A protein surface that mixes nonpolar side chains with exposed backbone poses a double problem: a partner must cover the greasy groups while replacing the hydrogen bonds that the peptide groups would otherwise make with water. The site considered here, on a polymerase nucleotidyl transferase domain-containing protein from Bacteroidales, is such a surface, and the binder is a nanobody.

Target sequence: MRHTEIIKDIRKKLQQFPPQVMAILYGSEARGDARPDSDIDLLILVNRENITEQERQDIMNPLFEVEYETGVLINPIVLLEKQWGKVVTPFYENVMKEGIVL

Starting nanobody sequence: EVQLVESGGGLVQPGGSLRLSCAASGRTISNFNMAWYRQAPGKGRELVAGIFVLRGTEYADSVKGRFTISRDNAKNTLYLQMNSLRPEDTAVYYCAASEGGTRLADLDIPENYDYWGQGTLVTVSS

Co-folded model of the target and the binder:
């Protein structure tokens, strides 16, 4: 994990949403082969029946702040937790194999 | 900081049942990875059952169908219902908790758990 301090900041900012929000690091940072300019790939699972656009923005805005402050791109994917794993895709398999819960 | 205290161990005959409890204090454990491990004399700790983030409940093959792990978030307590007990189930049983920072694939590895109880002895003997 290359961007350890940035990832700690992301974790801290997302702590304002528990238990309804779970963040999972995947991609090069989770695999351990990230470069200094690599993006930070996050899967964000929301434990609700539905999510409004305002709730989505409330989750995303702290991440945009970190991206702005650090210059490192953060690529979040926001999904409902109830949908995670209903279809087993290569993406699902990779996240479950290499993902790190923040 | 989390403190875990196990209870419910004791002496029971083969075929009997026990329910172990693990009371957590300090913080709410509703979003933690939680597991029961056991250790027989002279052996390493082995996973008995876990409630794992995104993986659900998992059981060691040796206890599957006989043991049930559950969590009561209102009581901040983890349980292990042990039925059809056998002499080979004799061990000290430990409750363990981990908040995060662990690979999803590694949630069954005891070194990844931050908090442990002191254990409760279960003896199954005729």
């Amino acid at each position: 994990m290359r961007h350890t301090e940035i990832i700690k900041d992301i974790r801290k900012k997302l702590q304002q949403f528990p238990p309804q929000v779970m963040a999972i690091l995947y991609g090069s940072e989770a695999r351990g082969d990230a470069r200094p300019d690599s993006d930070i790939d996050l899967l964000i699972l929301v434990n609700r029946e539905n999510i409004t656009e305002q709730e989505r923005q409330d989750i995303m805005n702290p991440l945009f702040e970190v991206e702005y402050e650090t210059g490192v791109l953060i690529n979040p994917i926001v999904l409902l937790e109830k949908q995670w794993g209903k279809v087993v895709t290569p993406f699902y398999e990779n996240v479950m194999k290499e993902g790190i819960v923040l | 900081e989390v403190q875990l205290v196990e209870s419910g161990g004791g002496l029971v005959q083969p075929g009997g049942s026990l329910r172990l409890s693990c009371a957590a204090s300090g913080r709410t454990i509703s979003n933690f990875n939680m597991a029961w491990y056991r250790q027989a004399p002279g052996k390493g700790r082995e996973l008995v059952a876990g409630i794992f983030v995104l993986r659900g409940t998992e059981y060691a093959d040796s206890v599957k169908g006989r043991f049930t792990i559950s969590r009561d978030n209102a009581k901040n307590t983890l349980y292990l219902q042990m039925n059809s007990l056998r002499p080979e189930d004799t061990a000290v049983y430990y409750c363990a908790a981990s908040e995060g920072g662990t690979r999803l694939a590694d949630l069954d590895i005891p070194e990844n758990y931050d908090y442990w109880g002191q254990g409760t002895l279960v003896t199954v003997s005729s």

Residues are numbered sequentially along each chain, not by an antibody scheme. All structures are generated by a model, and all effects on binding are predicted from them rather than measured.

The starting nanobody engages the target through its CDR2 and CDR3 loops. In CDR2, Val53 lies against the target's Met22 and Val101, while Leu54 meets the target's strand residues Met22, Ile24 and Leu45 and its loop residue Trp84. In CDR3, Gly101 and Leu104 form main-chain hydrogen bonds with the target's Val101 and Gly99, respectively, and the Leu104 side chain touches target Met96 and Val101. The binder's Arg103 rests on target Ile100 and hydrogen-bonds to the backbone of target Ala30.

The first candidate, L54Y, is far less likely to bind than the starting design, by the model. Leucine fits among the target's Met22, Ile24, Leu45 and Trp84, whereas with tyrosine the nanobody has no reliable placement. A longer, rigid ring tipped with a hydroxyl probably suits this nonpolar cluster poorly.

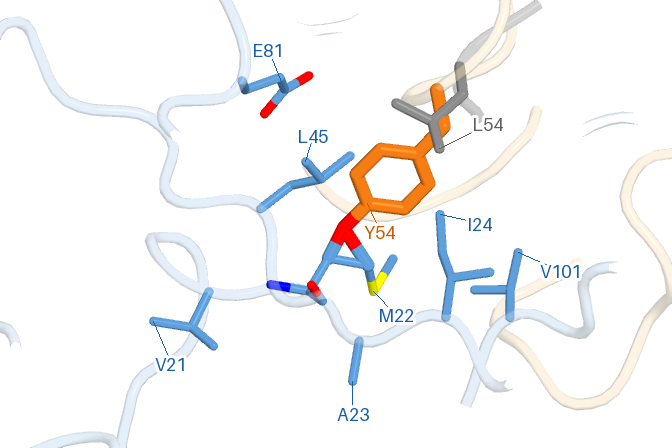
L54Y is shown near target Met22, Ile24 and Leu45, with the old side chain gray, the new one orange and the target's residues blue. Dashes in these pictures mark polar contacts in a single prediction; the description keeps to bonds found in a majority of the models.

E58Y+E99D, which alters CDR2 and CDR3 together, is expected to reduce affinity. In the binder, Glu58 has no persistent partner and Glu99 only grazes the target's Arg11. The edited nanobody cannot be placed with confidence, and such sparse contacts neither explain the loss nor assign it to either edit.

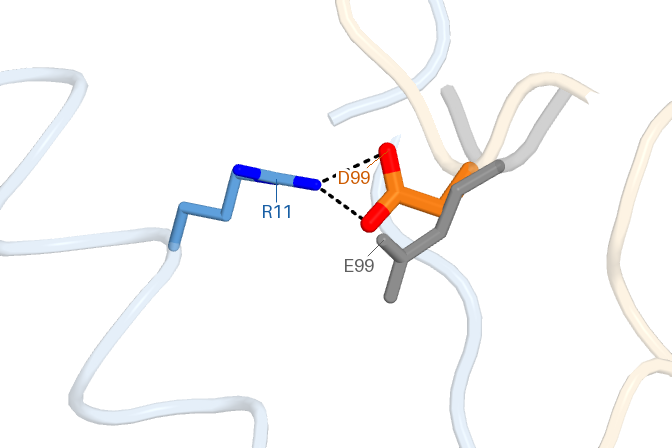
The E99D edit is shown beside the target's Arg11.

The CDR3 combination R103E+L104S+A105L is predicted to destabilize the complex severely. It reverses the charge of the arginine that bonds to target Ala30, puts a small polar group where leucine covers target Met96 and Val101, and enlarges an alanine lying near target Lys97. No dependable bound structure emerges, and any of these edits could contribute.

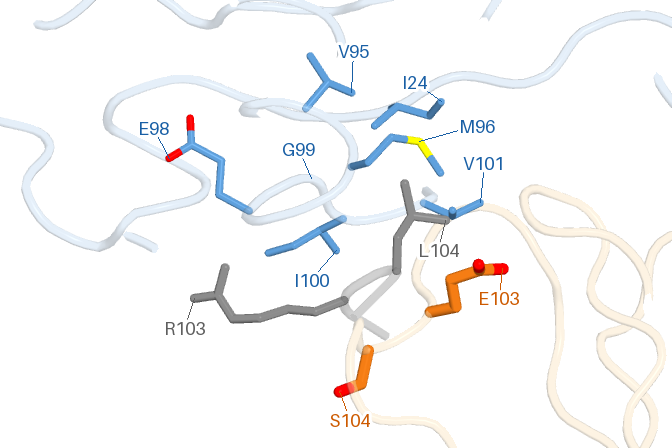
L104S and R103E are laid onto the earlier pose, near target Met96, Glu98, Ile100 and Val101.

G100F+G101Y+R103F is far inferior by the score. Aromatic rings replace both the arginine and a pair of binder glycines, of which Gly101 pairs with the backbone of target Val101. The binding geometry becomes uncertain; crowding, altered loop flexibility and loss of the arginine's hydrogen bond are all plausible causes.

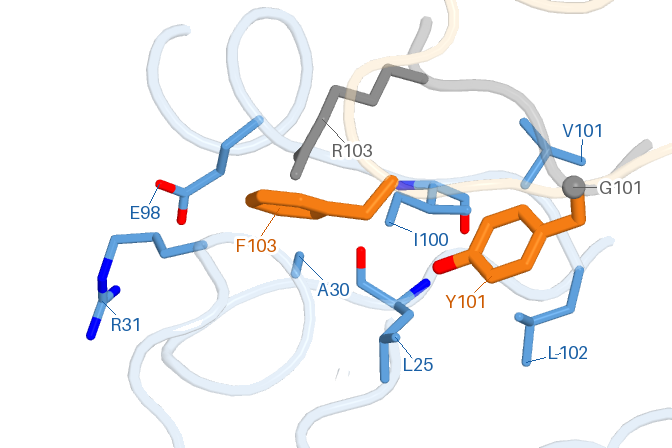
R103F and G101Y are overlaid on the earlier pose, with target Ala30, Ile100, Val101 and Leu102.

Back in CDR2, L54R is predicted to be highly damaging. The leucine's packing around target Met22 and Trp84 gives way to no well-defined arrangement. Burying a guanidinium group among nonpolar side chains strips it of water without compensation, which is a likely difficulty here.

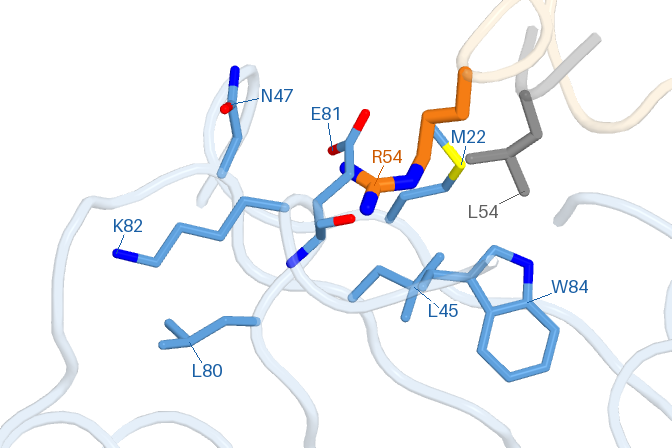
L54R is superimposed on the earlier pose, among target Met22, Leu45, Glu81 and Trp84.

With R103L+L104D, affinity is expected to fall sharply. A leucine side chain cannot reproduce the arginine's hydrogen bond to target Ala30, and aspartate would bring a charge against target Met96 and Val101. The model finds no convincing pose, and the two possible penalties cannot be separated.

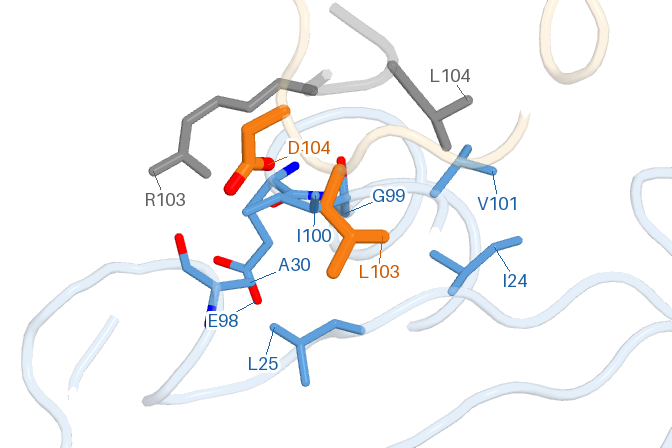
R103L and L104D are set on the earlier pose, near target Ile24, Ala30, Ile100 and Val101.

The model makes L54T much less likely to bind. Threonine is shorter and more polar than the leucine that reaches target Ile24, Leu45 and Trp84, and its contacts cannot be assigned reliably. Taken with tyrosine and arginine, it suggests that this position needs both the size and the hydrocarbon character of leucine.

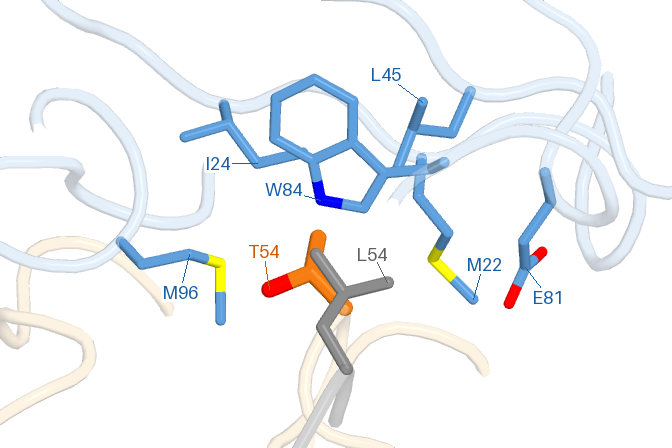
L54T appears with target Met22, Ile24, Leu45, Trp84 and Met96.

A105S, in CDR3, is predicted to be tolerated, with essentially no change. Alanine only brushes the target's helical Met96 and Lys97; serine rests against that lysine and hydrogen-bonds to its backbone. The new bond may merely replace one made with water, and the starting nanobody remains the best design so far.

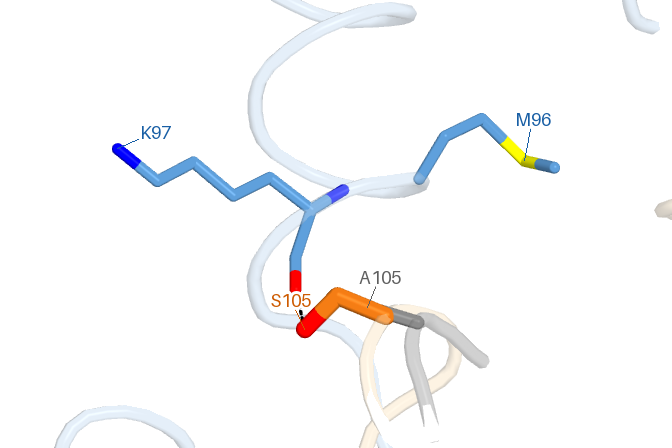
A105S is drawn beside target Met96 and Lys97.

For V53A+G101A+T102S, the prediction is a strongly destabilized complex. The binder's Val53 loses the methyl groups with which it could cover target Met22 and Val101, its backbone-bonded Gly101 acquires a side chain, and its lightly engaged Thr102 shrinks. No trustworthy pose results. Lost packing is a reasonable explanation, though this candidate does not isolate it.

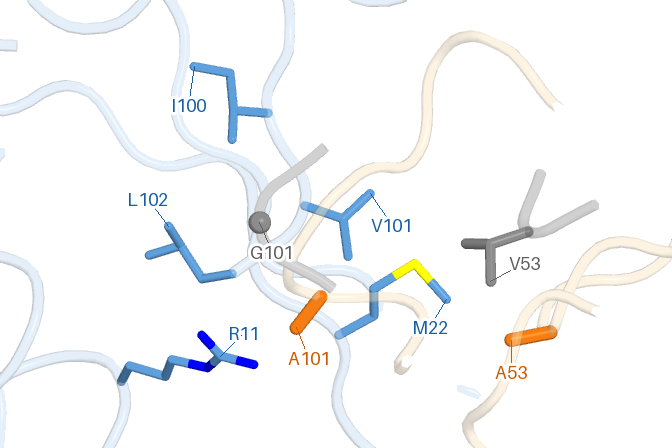
G101A and V53A are mapped onto the earlier pose, with target Arg11, Met22 and Val101.

L104I+I109K is superior by the score and becomes the best design so far. Isoleucine keeps the leucine's contacts with target Met96 and Val101 and the main-chain bond to target Gly99, and now also packs against that glycine. Binder position 109 has no lasting contact before or after. A snugger fit at 104 is plausible, but the gain belongs to the pair, and both edits are carried forward.

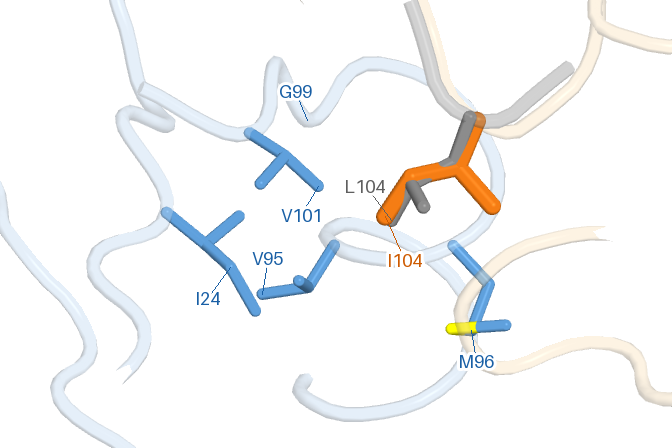
L104I is shown among target Ile24, Val95, Met96, Gly99 and Val101.

On this new background, G101L is expected to leave affinity about the same. Leucine preserves the backbone bond to target Val101 and adds packing against target Lys8, Arg11 and Leu102, while the binder's Thr102 gains its own main-chain bond to target Val101. There is evidently room for a side chain, but added contacts need not bring a net benefit, and the edit is not kept.

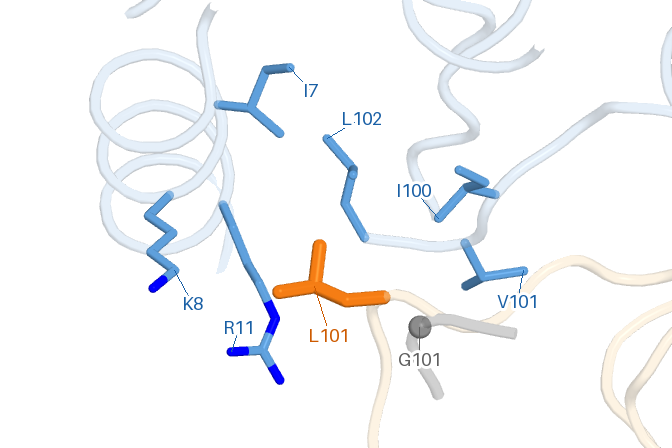
G101L is seen with target Lys8, Arg11, Val101 and Leu102.

T102S alone is about equal by the score and is not adopted. Serine, like threonine, merely skims target Gly99, Ile100 and Val101. Since binder position 101 also accepts leucine, suspicion for the loss with V53A+G101A+T102S falls mainly on V53A, although the backgrounds differ.

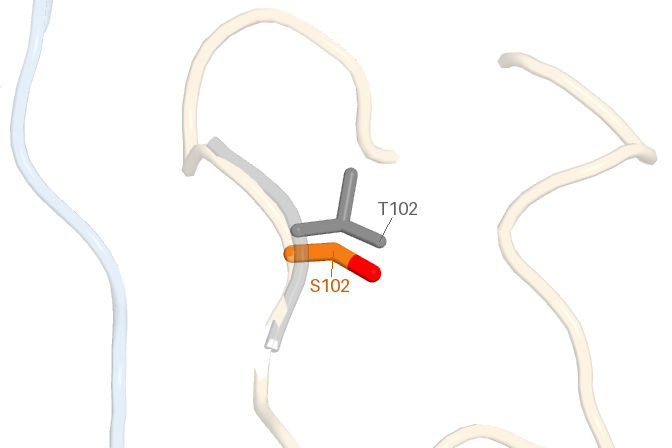
T102S is shown alone, with no target residue near enough to draw.

G100W+R103L is predicted to be very damaging. The binder's Gly100, in glancing contact with target Val101, becomes the bulkiest residue available. Its Arg103, which in the best design so far bonds to the backbones of target Ala30 and Glu98, loses its side-chain donors. Either change might account for the lack of a settled pose.

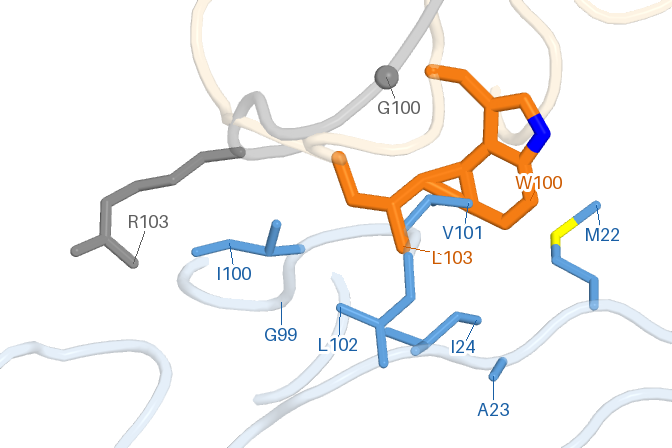
R103L and G100W are placed on the earlier pose, near target Met22, Ile100, Val101 and Leu102.

A nanobody carrying T102F+R103V+I104Q is far less likely to bind, by the model. Valine cannot supply the arginine's hydrogen bonds, glutamine puts an amide where isoleucine meets target Met96 and Val101, and phenylalanine adds bulk beside the paired backbones. With no secure placement to inspect, these remain chemical inferences.

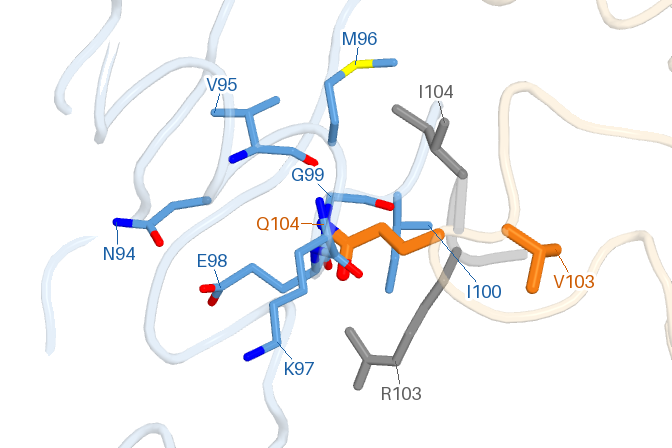
I104Q and R103V are laid over the earlier pose, alongside target Val95, Met96, Glu98 and Ile100.

I104V+A105Y is expected to reduce affinity greatly. Valine shortens the side chain that covers target Met96, Gly99 and Val101, and tyrosine replaces an alanine now resting on target Lys97. The bound arrangement is no longer well defined, perhaps because of a gap at one position, crowding at the other, or both.

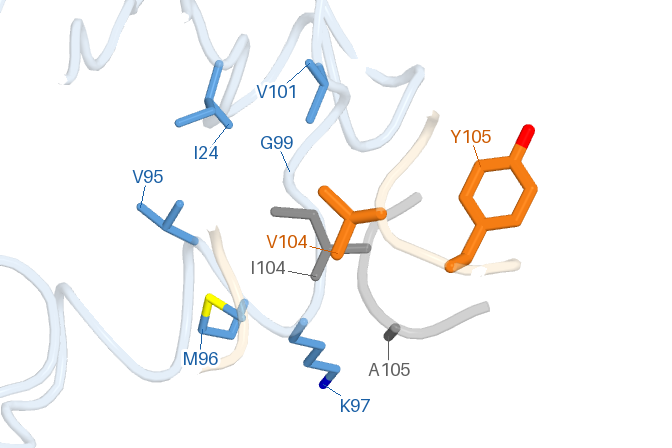
I104V and A105Y appear with target Met96, Lys97, Gly99 and Val101.

Farther along CDR3, L107Q is predicted to be advantageous and is carried forward. Leucine has no consistent contact with the target, and glutamine only just reaches target Val101, so the contacts do little to explain the gain. A polar residue may simply be better suited to a position that the target leaves uncovered.

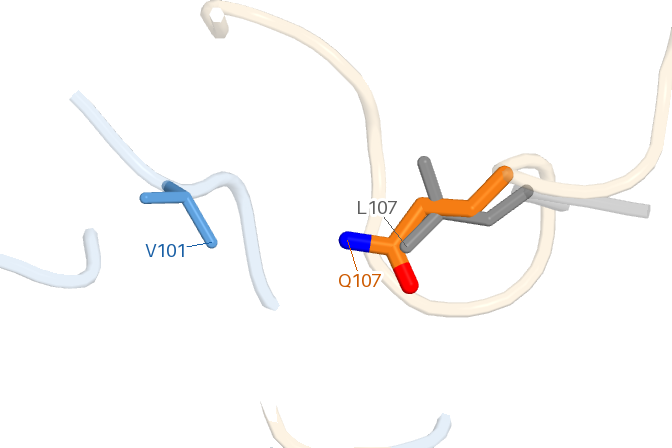
L107Q is drawn next to the target's Val101.

N33S+E99D+G101L is predicted to stabilize the complex, and all three edits enter the best design so far. The binder's Asp99 forms a salt bridge with target Arg11 and also bonds to it through its own backbone, where glutamate had no stable contact. Binder Leu101 adds packing on target Leu102, Thr102 gains a main-chain bond to target Val101, and Ile104 shifts its packing from target Val101 to Ile24. Position 33, in CDR1, remains without a steady partner.

G101L was neutral alone and E99D was part of an unfavorable pair. The benefit may therefore depend on their combination, on the changed background or on an indirect effect of N33S.

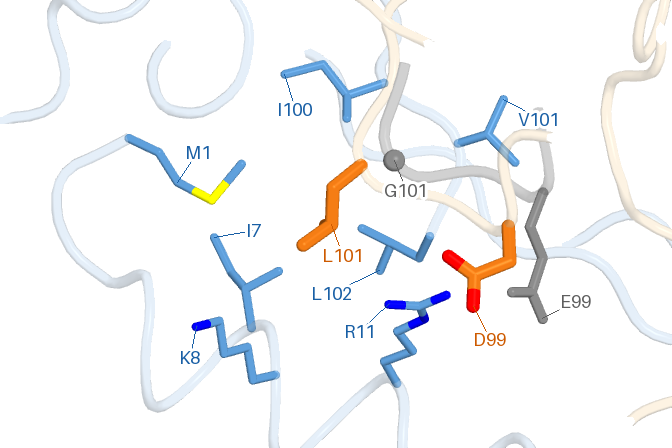
G101L and E99D are shown with target Lys8, Arg11, Val101 and Leu102.

The CDR1 edit I29F is expected to enhance affinity and is retained. Neither isoleucine nor phenylalanine makes a sustained contact with the target, but the binder's Asn31 gains a hydrogen bond to the backbone of target Val21, and its Phe32 now lies against target Val101. The ring probably acts indirectly, by reshaping the loop that presents these neighbors.

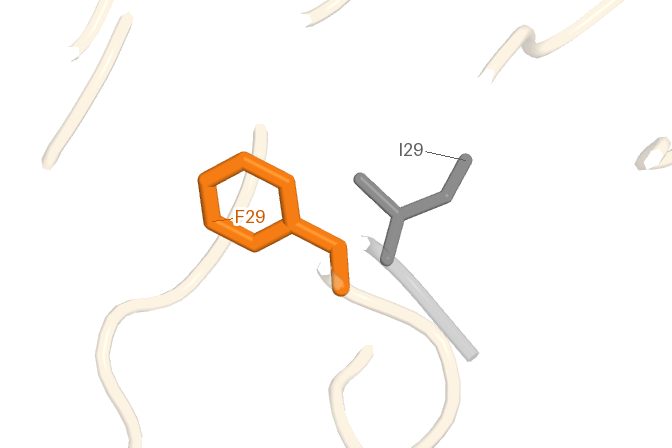
I29F is shown by itself, as no target residue lies close enough to include.

L101M is about as likely to bind as the best design so far, by the model, and is not taken up. Leucine at this stage touches target Lys8, Arg11 and Leu102; methionine exchanges the lysine for target Met1 and keeps the rest, including the backbone bond to target Val101. The two nonpolar chains appear interchangeable here.

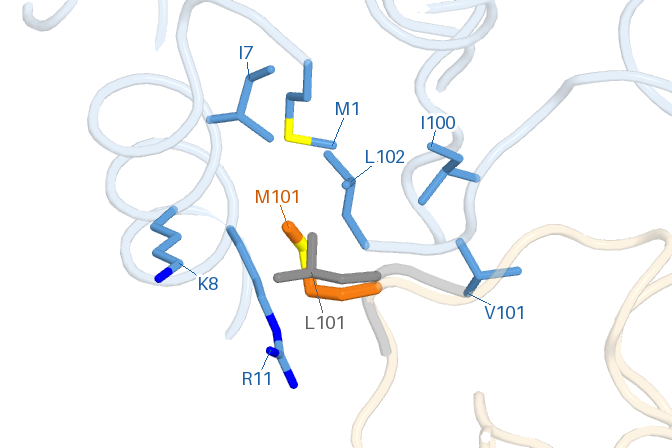
L101M is seen among target Met1, Lys8, Arg11 and Leu102.

The best design overall carries I29F+N33S+E99D+G101L+L104I+L107Q+I109K. It is far superior to the starting nanobody by the score, and its interface is predicted with confidence.

Final nanobody sequence: EVQLVESGGGLVQPGGSLRLSCAASGRTFSNFSMAWYRQAPGKGRELVAGIFVLRGTEYADSVKGRFTISRDNAKNTLYLQMNSLRPEDTAVYYCAASDGLTRIADQDKPENYDYWGQGTLVTVSS

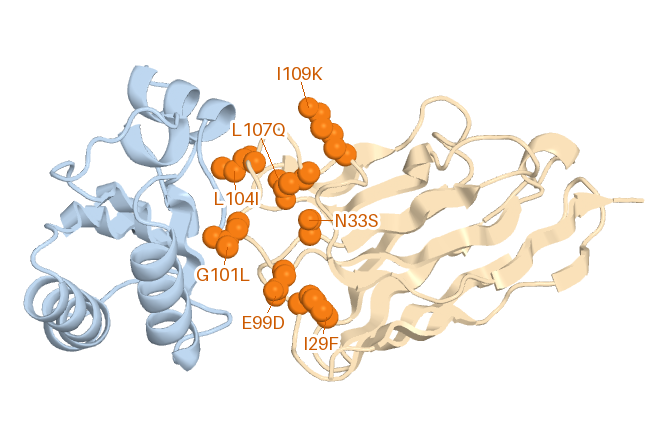
The whole final complex is shown with the target pale blue, the binder pale orange and the side chains that differ from the start as orange spheres.

For this target, the predictions favor aliphatic packing arranged around a short stretch of paired backbone. In CDR2, Val53 covers target Met22 and Val101, and Leu54 sits among target Met22, Ile24, Leu45, Trp84 and Met96. In CDR3, the main chains of residues 101 and 102 bond to target Val101, and that of Ile104 to target Gly99, while the isoleucine also packs against target Ile24, Val95 and Met96. Arginine is worth keeping at binder position 103, where it spans target Ile100 and bonds to the backbones of target Ala30 and Glu98; every candidate lacking it fares much worse, though none changes it alone.

The periphery is more permissive. Binder position 101 accepts leucine or methionine, and positions 102 and 105 accept serine. Phenylalanine at 29 and glutamine at 107 are favored despite little or no direct contact. The binder's Asp99 keeps its backbone bond to target Arg11 in the final model, but the salt bridge does not persist, and the binder's Arg27 places a like charge near the same residue, an untested possible liability. The predictions argue against aromatic, charged or small polar replacements for Leu54, and against combinations that trim Val53, make position 104 polar or crowd the binder's residues 100 to 105 with aromatic rings.